The starting design is a 67-residue helical minibinder aimed at a bacterial bleomycin resistance protein. It has no well-defined position on its target, so there are no contacts to read yet. Every structure here, and every gain or loss in binding, is a computational estimate rather than a measurement.

Target: MERVVPVLQIDDYQQACDFYVKGLGFSIEFEHRHEPGFPVFLGIRKGDLYFHLSEHGKGHVGTEVYVFVDDIQAWYERCQANGIATETPPEPKPWGNTDMPLKDPFRNLLRFSQTGTHEGQNTPNKDA

Starting binder: SDDYFAMTLEELLAALRRARAEGDDWAEELVYSIIWFLYGGNPNFSPEVRAELERVRQRIKRRIAAR

Computed backbone of the complex, before any changes:
């Protein structure tokens, strides 16, 4: 099965685990650190969502990803329960999706989106 | 920035040598680790590559110990 695996740069193993595993509920599928002190690479999974986390030094440029989810309110409630501040609560957009941007501790932006939560306000010819 | 995960072994070795030539310690550590992540199940590196990787490993270990 073909798929896309976004690679997110991180700069601290424990902060990454606190945010993605404890906070967002991902599981670690694999973890590679060649020897103590060397960079770590992680594969993390939650349902159909799968990311690689790659340790870089501080000052790296972050990545933006759209993350389509089935239940954005449940994601928001988990963030609230675990003390993770989202940029906004789930916010309806004019094109019919509900979005919730979430920054991780490493300059990455996870733009959670649930499609079709309401009728779009302005839908010119979408098929053109 | 380079996409090291898309590189072949030869491209990664070239990136490793470039990091050393430029004094880029973090790039050296990162590229070395990616080589082993992608190719570490292949114990049949050529003798020349194996010796090169061992020299890099020792250099990285000395650097980590000095931190």
């Amino acid at each position: 099965m073909e798929r896309v695996v976004p690679v997110l740069q991180i700069d601290d193993y424990q902060q990454a685990c606190d945010f993605y595993v404890k906070g967002l509920g991902f599981s670690i599928e694999f973890e590679h650190r060649h020897e103590p002190g060397f960079p770590v690479f992680l594969g993390i999974r939650k349902g159909d969502l799968y990311f690689h986390l790659s340790e870089h030094g501080k000052g790296h440029v972050g990545t933006e990803v759209y993350v389509f989810v089935d239940d954005i309110q449940a994601w928001y409630e988990r963030c609230q329960a675990n003390g993770i501040a989202t940029e906004t609560p789930p916010e309806p957009k004019p094109w019919g999706n509900t979005d919730m941007p979430l920054k991780d501790p490493f300059r990455n932006l996870l733009r959670f989106s649930q499609t079709g939560t309401h009728e779009g306000q302005n839908t010119p010819n979408k098929d053109a | 920035s380079d996409d090291y995960f898309a590189m072949t072994l030869e491209e990664l070795l070239a990136a490793l040598r470039r990091a050393r030539a430029e004094g880029d310690d973090w790039a050296e550590e990162l590229v070395y680790s990616i080589i082993w992540f992608l190719y570490g199940g292949n114990p049949n590196f050529s003798p020349e590559v194996r010796a090169e990787l061992e020299r890099v490993r020792q250099r990285i270990k000395r650097r980590i110990a000095a931190r």

## Round 1: Alanines and helix 3

The binder takes F5->A in its N-terminal loop, S33->A in helix 2, and R57->L and I60->Y in helix 3. Predicted affinity decreases relative to the starting design. The changes remove an aromatic ring from the loop and a charge from helix 3, but neither version settles on the target, so contacts offer no explanation.

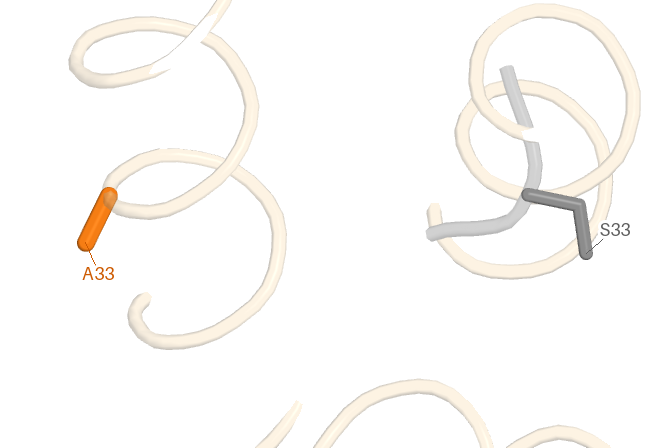
S33->A, with the old binder overlaid on the new pose and no target residue near enough to draw; in all close-ups, old side chains are gray, new ones orange and target residues blue. In every panel, a dashed line is a polar contact in that particular model; the text goes by what most predictions agree on, which may be fewer bonds.

## Round 2: A charge reversal and two rings

After E29->K and S33->F in helix 2 and I64->Y in helix 3, modelled binding deteriorates. Aromatic rings can supply broad contact surfaces, but this variant still finds no definite place to sit.

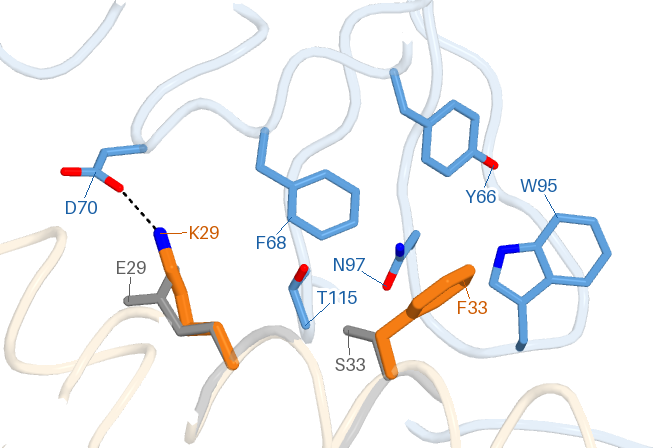
S33->F and E29->K, old binder overlaid on the new pose, with target residues including Y66, F68 and W95.

## Round 3: Reworking the aromatics

Y32->F, I34->M and F37->H in helix 2, with K61->N in helix 3, are predicted to be detrimental. The binder gives up a hydroxyl and a positive charge, and its placement remains too uncertain to say whether either matters.

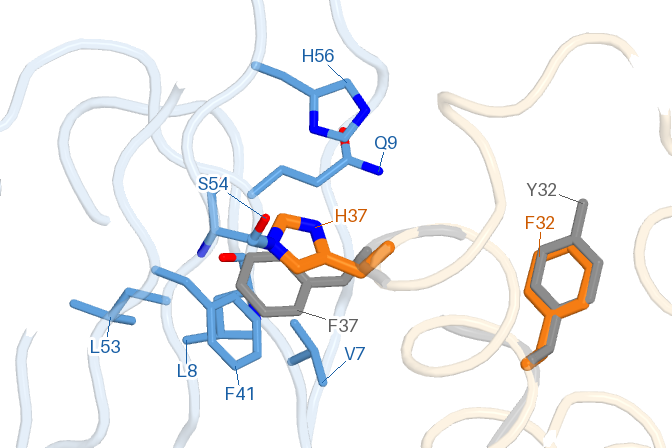
F37->H and Y32->F, old binder overlaid on the new pose, with target residues including Q9, F41 and H56.

## Round 4: Proline in helix 2

The computed effect of Y32->A, S33->P and I34->L in helix 2, plus K61->L in helix 3, is unfavorable. Proline may disrupt the helix, though there is no reliable pose to check. The starting design remains the best so far.

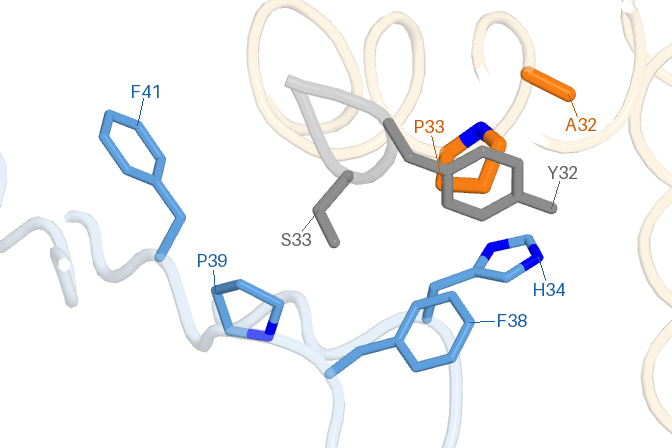
S33->P and Y32->A with target H34, F38, P39 and F41.

## Round 5: The N-terminus and position 36

With D2->E and D3->N in the N-terminal loop and W36->M in helix 2, predicted association is favored over the starting design. A clear pose emerges, with M36 resting against target H34, while E2 and N3 make no consistent contact. A flexible methionine may fit where tryptophan is too bulky, but the three changes share the credit. All carry forward into the new best design so far.

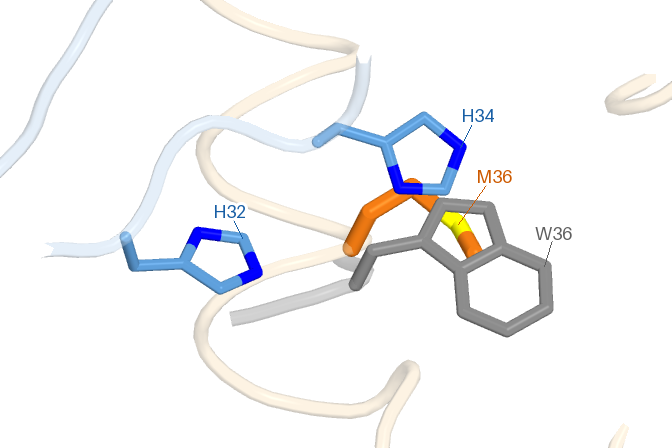
W36->M with target H32 and H34.

## Round 6: Loop and both helices

Following F5->L, W26->K and K61->R, predicted affinity falls below that of the best design so far. Before the changes, binder F5 lies against target F41, W26 in helix 2 covers target H56 and G57, and K61 forms a salt bridge with target E35 while leaning on F38. Afterwards the pose is uncertain, and the loss cannot be traced to any one change.

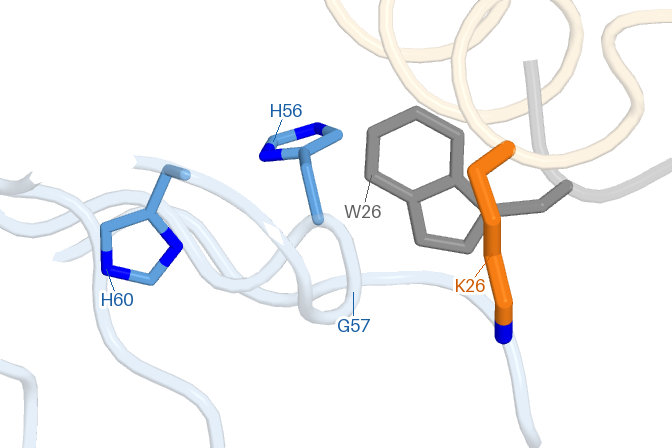
W26->K with target H56, G57 and H60.

## Round 7: Less nonpolar surface

Modelled binding worsens after F5->H, M36->Q and F37->V. Binder F37, in helix 2, had nestled among target F30, H32 and F41, with F5 also on F41 and M36 on H34. The replacements are more polar or shorter, which may leave these rings poorly covered, and the pose loses definition.

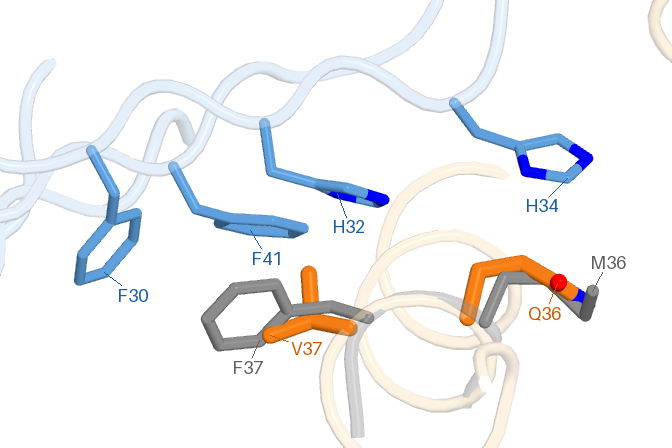
F37->V and M36->Q, overlaid on the earlier pose, with target F30, H32, H34 and F41.

## Round 8: Position 36 alone

M36->N is predicted to be strongly detrimental. Methionine had been lying against target H34, and with asparagine the binder has no dependable placement. This single change suggests that the ring needs a partner with more reach and nonpolar surface than a short amide offers.

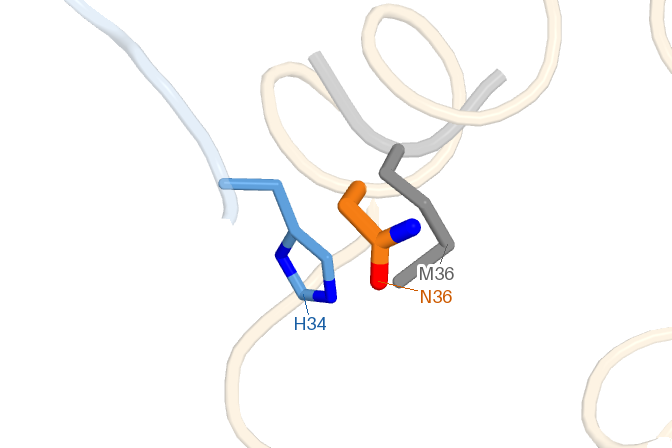
M36->N with target H34.

## Round 9: Three smaller side chains

The modelled effect of F5->S, W26->V and R57->N is unfavorable. Gone are the binder rings that met target F41, H56 and G57, along with the charge behind R57's salt bridge to target E35. Any of these losses could explain why the pose no longer holds.

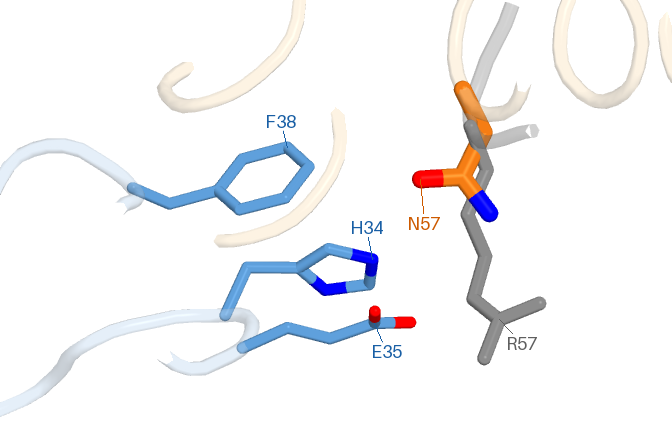
R57->N with target H34, E35 and F38.

## Round 10: Moving the aromatic bulk

With W26->E, Y32->S and I64->W, predicted association is strongly disfavored relative to the best design so far. Binder Y32 had hydrogen-bonded to target H34 and lain against both it and F38, a span serine is unlikely to cover. Tryptophan may crowd I64's spot by target G37 and F38, and W26's ring is lost from H56 and G57. No clear pose remains to separate these possibilities.

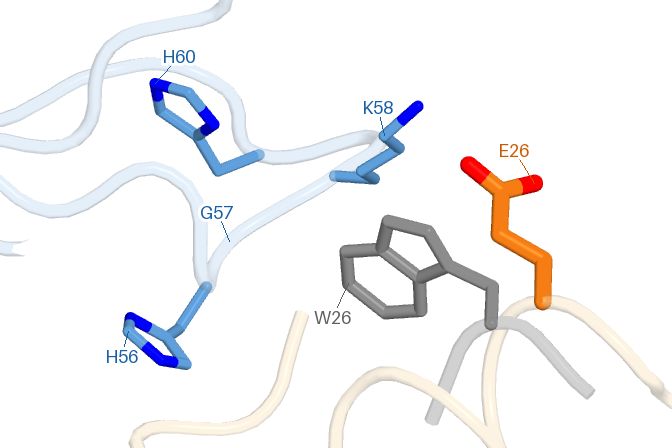
W26->E with target H56, G57, K58 and H60.

## Round 11: Polar residues along helix 2

Computed affinity drops sharply following L30->R, M36->S and F37->Q. Binder L30 had touched target F41 and H56, M36 had met H34, and F37 had sat among F30, H32 and F41. Presenting polar groups to so many rings plausibly costs the binder its footing, and its placement becomes uncertain.

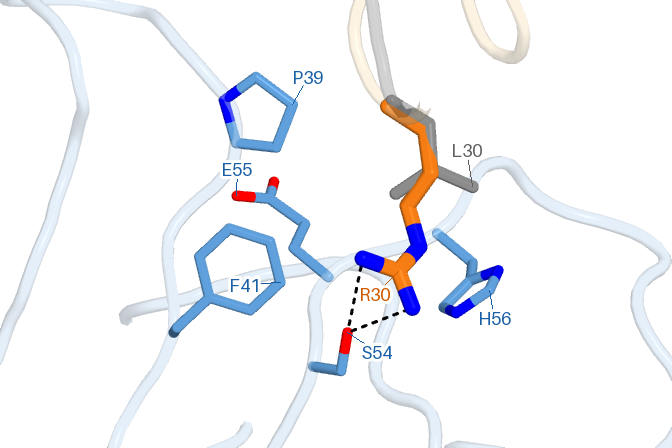
L30->R with target residues including P39, F41 and H56.

## Round 12: Position 29 alone

After E29->L in helix 2, predicted binding deteriorates. The glutamate only grazes target P39, yet with leucine the pose is no longer reliable. So light a contact does not explain the result.

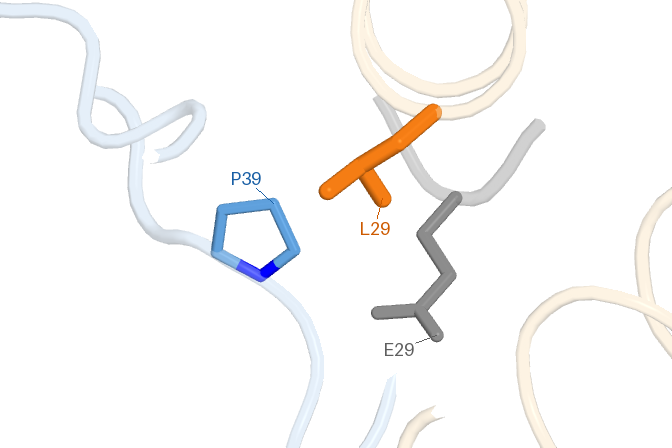
E29->L with target P39.

## Round 13: Trimming helix 2

W26->K, L30->G, I34->A and F37->L are together predicted to be beneficial. The pose shifts. Binder K26 leaves target H56 and G57 to brush D11, and G30 only skims P39 and H56. A34 meets H56 where isoleucine met F41, while L37 keeps F41 but lets go of F30 and H32.

Elsewhere, binder S33 leaves target F41, Y4 gains contact with H56 and G57, and F5 reaches H56. Removing bulk from the helix may make room for the N-terminal loop, though no change is tested alone. All four join the best design so far.

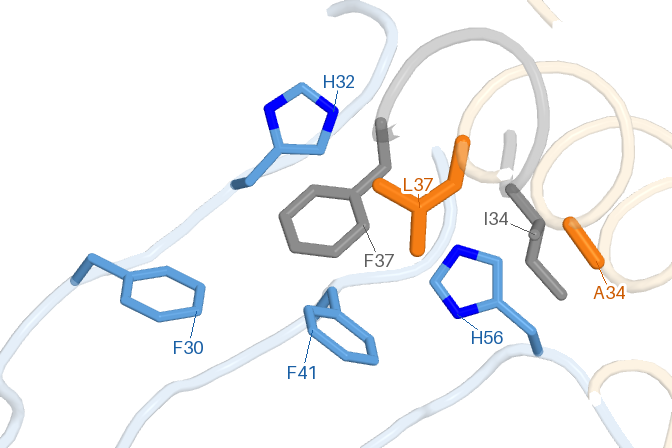
F37->L and I34->A with target F30, H32, F41 and H56.

## Round 14: Charges and polar swaps

The predicted effect of D24->Q, K26->E, A34->S and I60->N is strongly unfavorable. Binder D24, in the loop before helix 2, loses the charge it paired with target K58, and E26 may repel target D11. Polar groups also replace A34 against target H56 and I60 against F38. The pose becomes unclear, and any of the four could contribute.

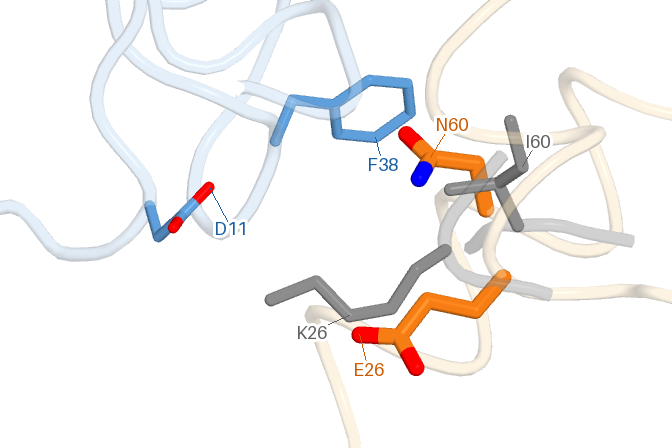
I60->N and K26->E, overlaid on the earlier pose, with target D11 and F38.

## Round 15: Slightly larger side chains

For the binder carrying G30->S, S33->N and K61->R, modelled association is far less favorable than for the best design so far. G30 and S33 both sit by target P39 and H56, where extra atoms may not fit. Arginine keeps K61's charge but may sit differently against target E35 and F38. The variant has no settled pose.

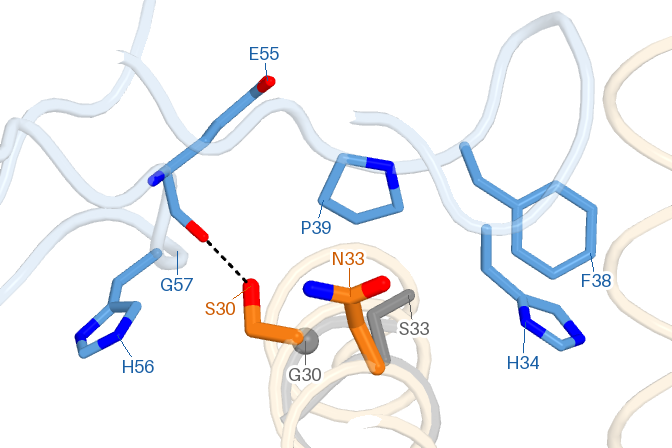
G30->S and S33->N with target residues including F38, P39 and H56.

## Round 16: One methyl group

Predicted affinity decreases following S33->T. Serine is tucked against target P39 and H56, and although threonine keeps the hydroxyl, its added methyl leaves the placement uncertain. The space may be tight, or the branched side chain may suit the helix less well.

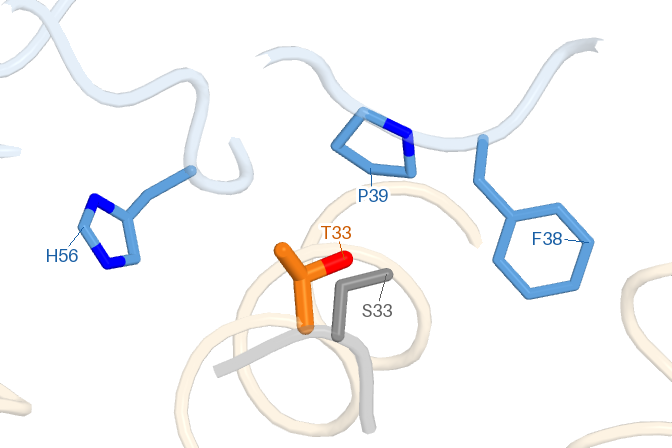
S33->T with target F38, P39 and H56.

## Round 17: Position 5 alone

Modelled binding improves greatly after F5->L. Phenylalanine had touched target V7, F41, S54 and H56, and leucine keeps only F41 and H56. However, two hydrogen bonds to target H56 appear, one from binder S33 and one joining its backbone to that of binder Y4. The smaller nonpolar side chain seems to let the loop seat better.

The change is kept in the best design so far. It was also part of the unsuccessful round 6, so its value may depend on the surrounding residues.

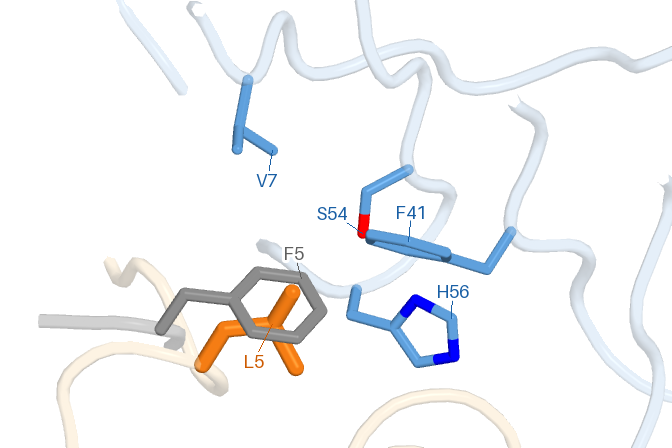
F5->L with target V7, F41, S54 and H56.

## Round 18: Charges at the edges

D24->E, K26->R, E29->R and I64->A are predicted to be highly detrimental. The first two keep their charge but alter the geometry behind D24's salt bridge to target K58 and K26's hydrogen bond to the backbone of target D11. The others reverse the charge beside target P39 and shorten the side chain covering G37 and F38. With the pose unresolved, their separate effects are unknown.

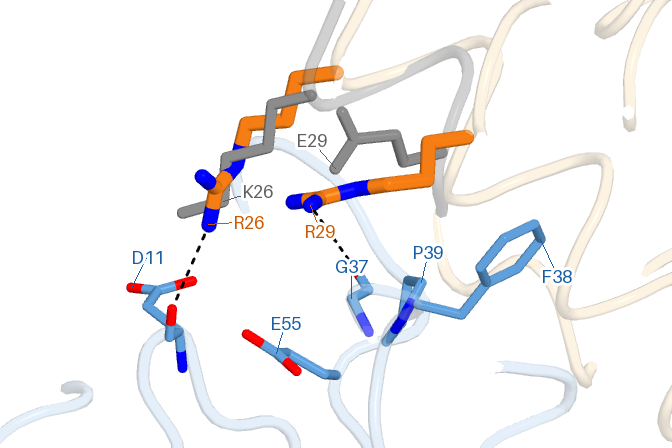
E29->R and K26->R with target residues including D11, F38 and P39.

## Round 19: Long side chains on helix 2

The computed effect of K26->M, S33->K and L37->W is very unfavorable. Methionine cannot donate K26's side-chain hydrogen bond to target D11. Lysine is much longer than the serine bonded to target H56, and tryptophan may overfill L37's place against target F41. The binder again lacks a clear position.

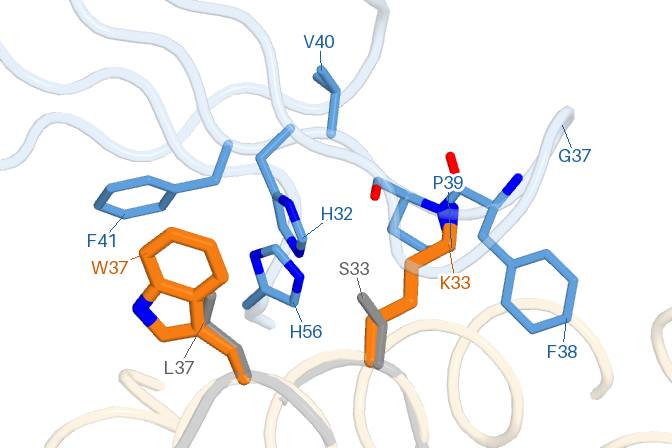
L37->W and S33->K, overlaid on the earlier pose, with target residues including P39, F41 and H56.

## What this target wants

The best design overall comes from round 17 and carries D2->E, D3->N, F5->L, W26->K, L30->G, I34->A, W36->M and F37->L. It has a well-defined modelled interface and is predicted to bind far better than the starting design.

Final binder: SENYLAMTLEELLAALRRARAEGDDKAEEGVYSAIMLLYGGNPNFSPEVRAELERVRQRIKRRIAAR

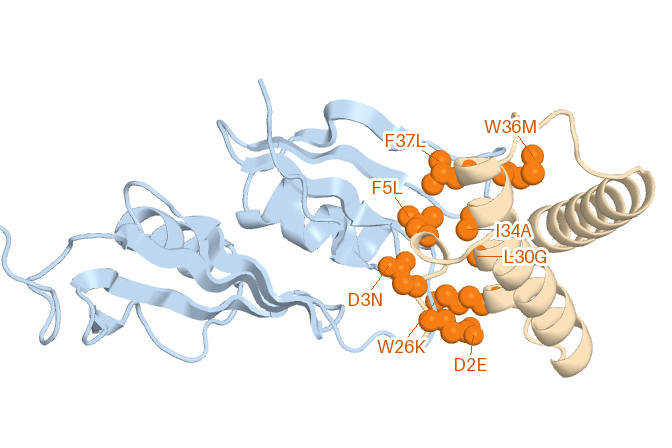
The final complex, with the target pale blue, the binder pale orange and side chains that differ from the start as orange spheres.

The predictions favor moderate nonpolar side chains against the target's rings: binder L5 and L37 on target F41, M36 on H34, and I60 and I64 on F38. Binder Y32 adds a ring between target H34 and F38 and a hydrogen bond to H34.

Around target H56, they favor small residues on helix 2, namely G30, S33 and A34, with serine supplying a hydrogen bond. The N-terminal loop lies alongside, where binder E2 and Y4 form backbone hydrogen bonds with target K58 and H56.

At the edges, the favored design pairs binder D24 with target K58, binder R57 and K61 with target E35, and binder K26 with the backbone of target D11. It also keeps E29 beside target P39.

Single changes give the firmest guidance: the predictions prefer leucine to phenylalanine at 5, and argue against asparagine at 36, leucine at 29 and threonine at 33. Grouped changes suggest, less certainly, avoiding polar replacements against the target's rings, added bulk near H56 and disturbance of the salt bridges.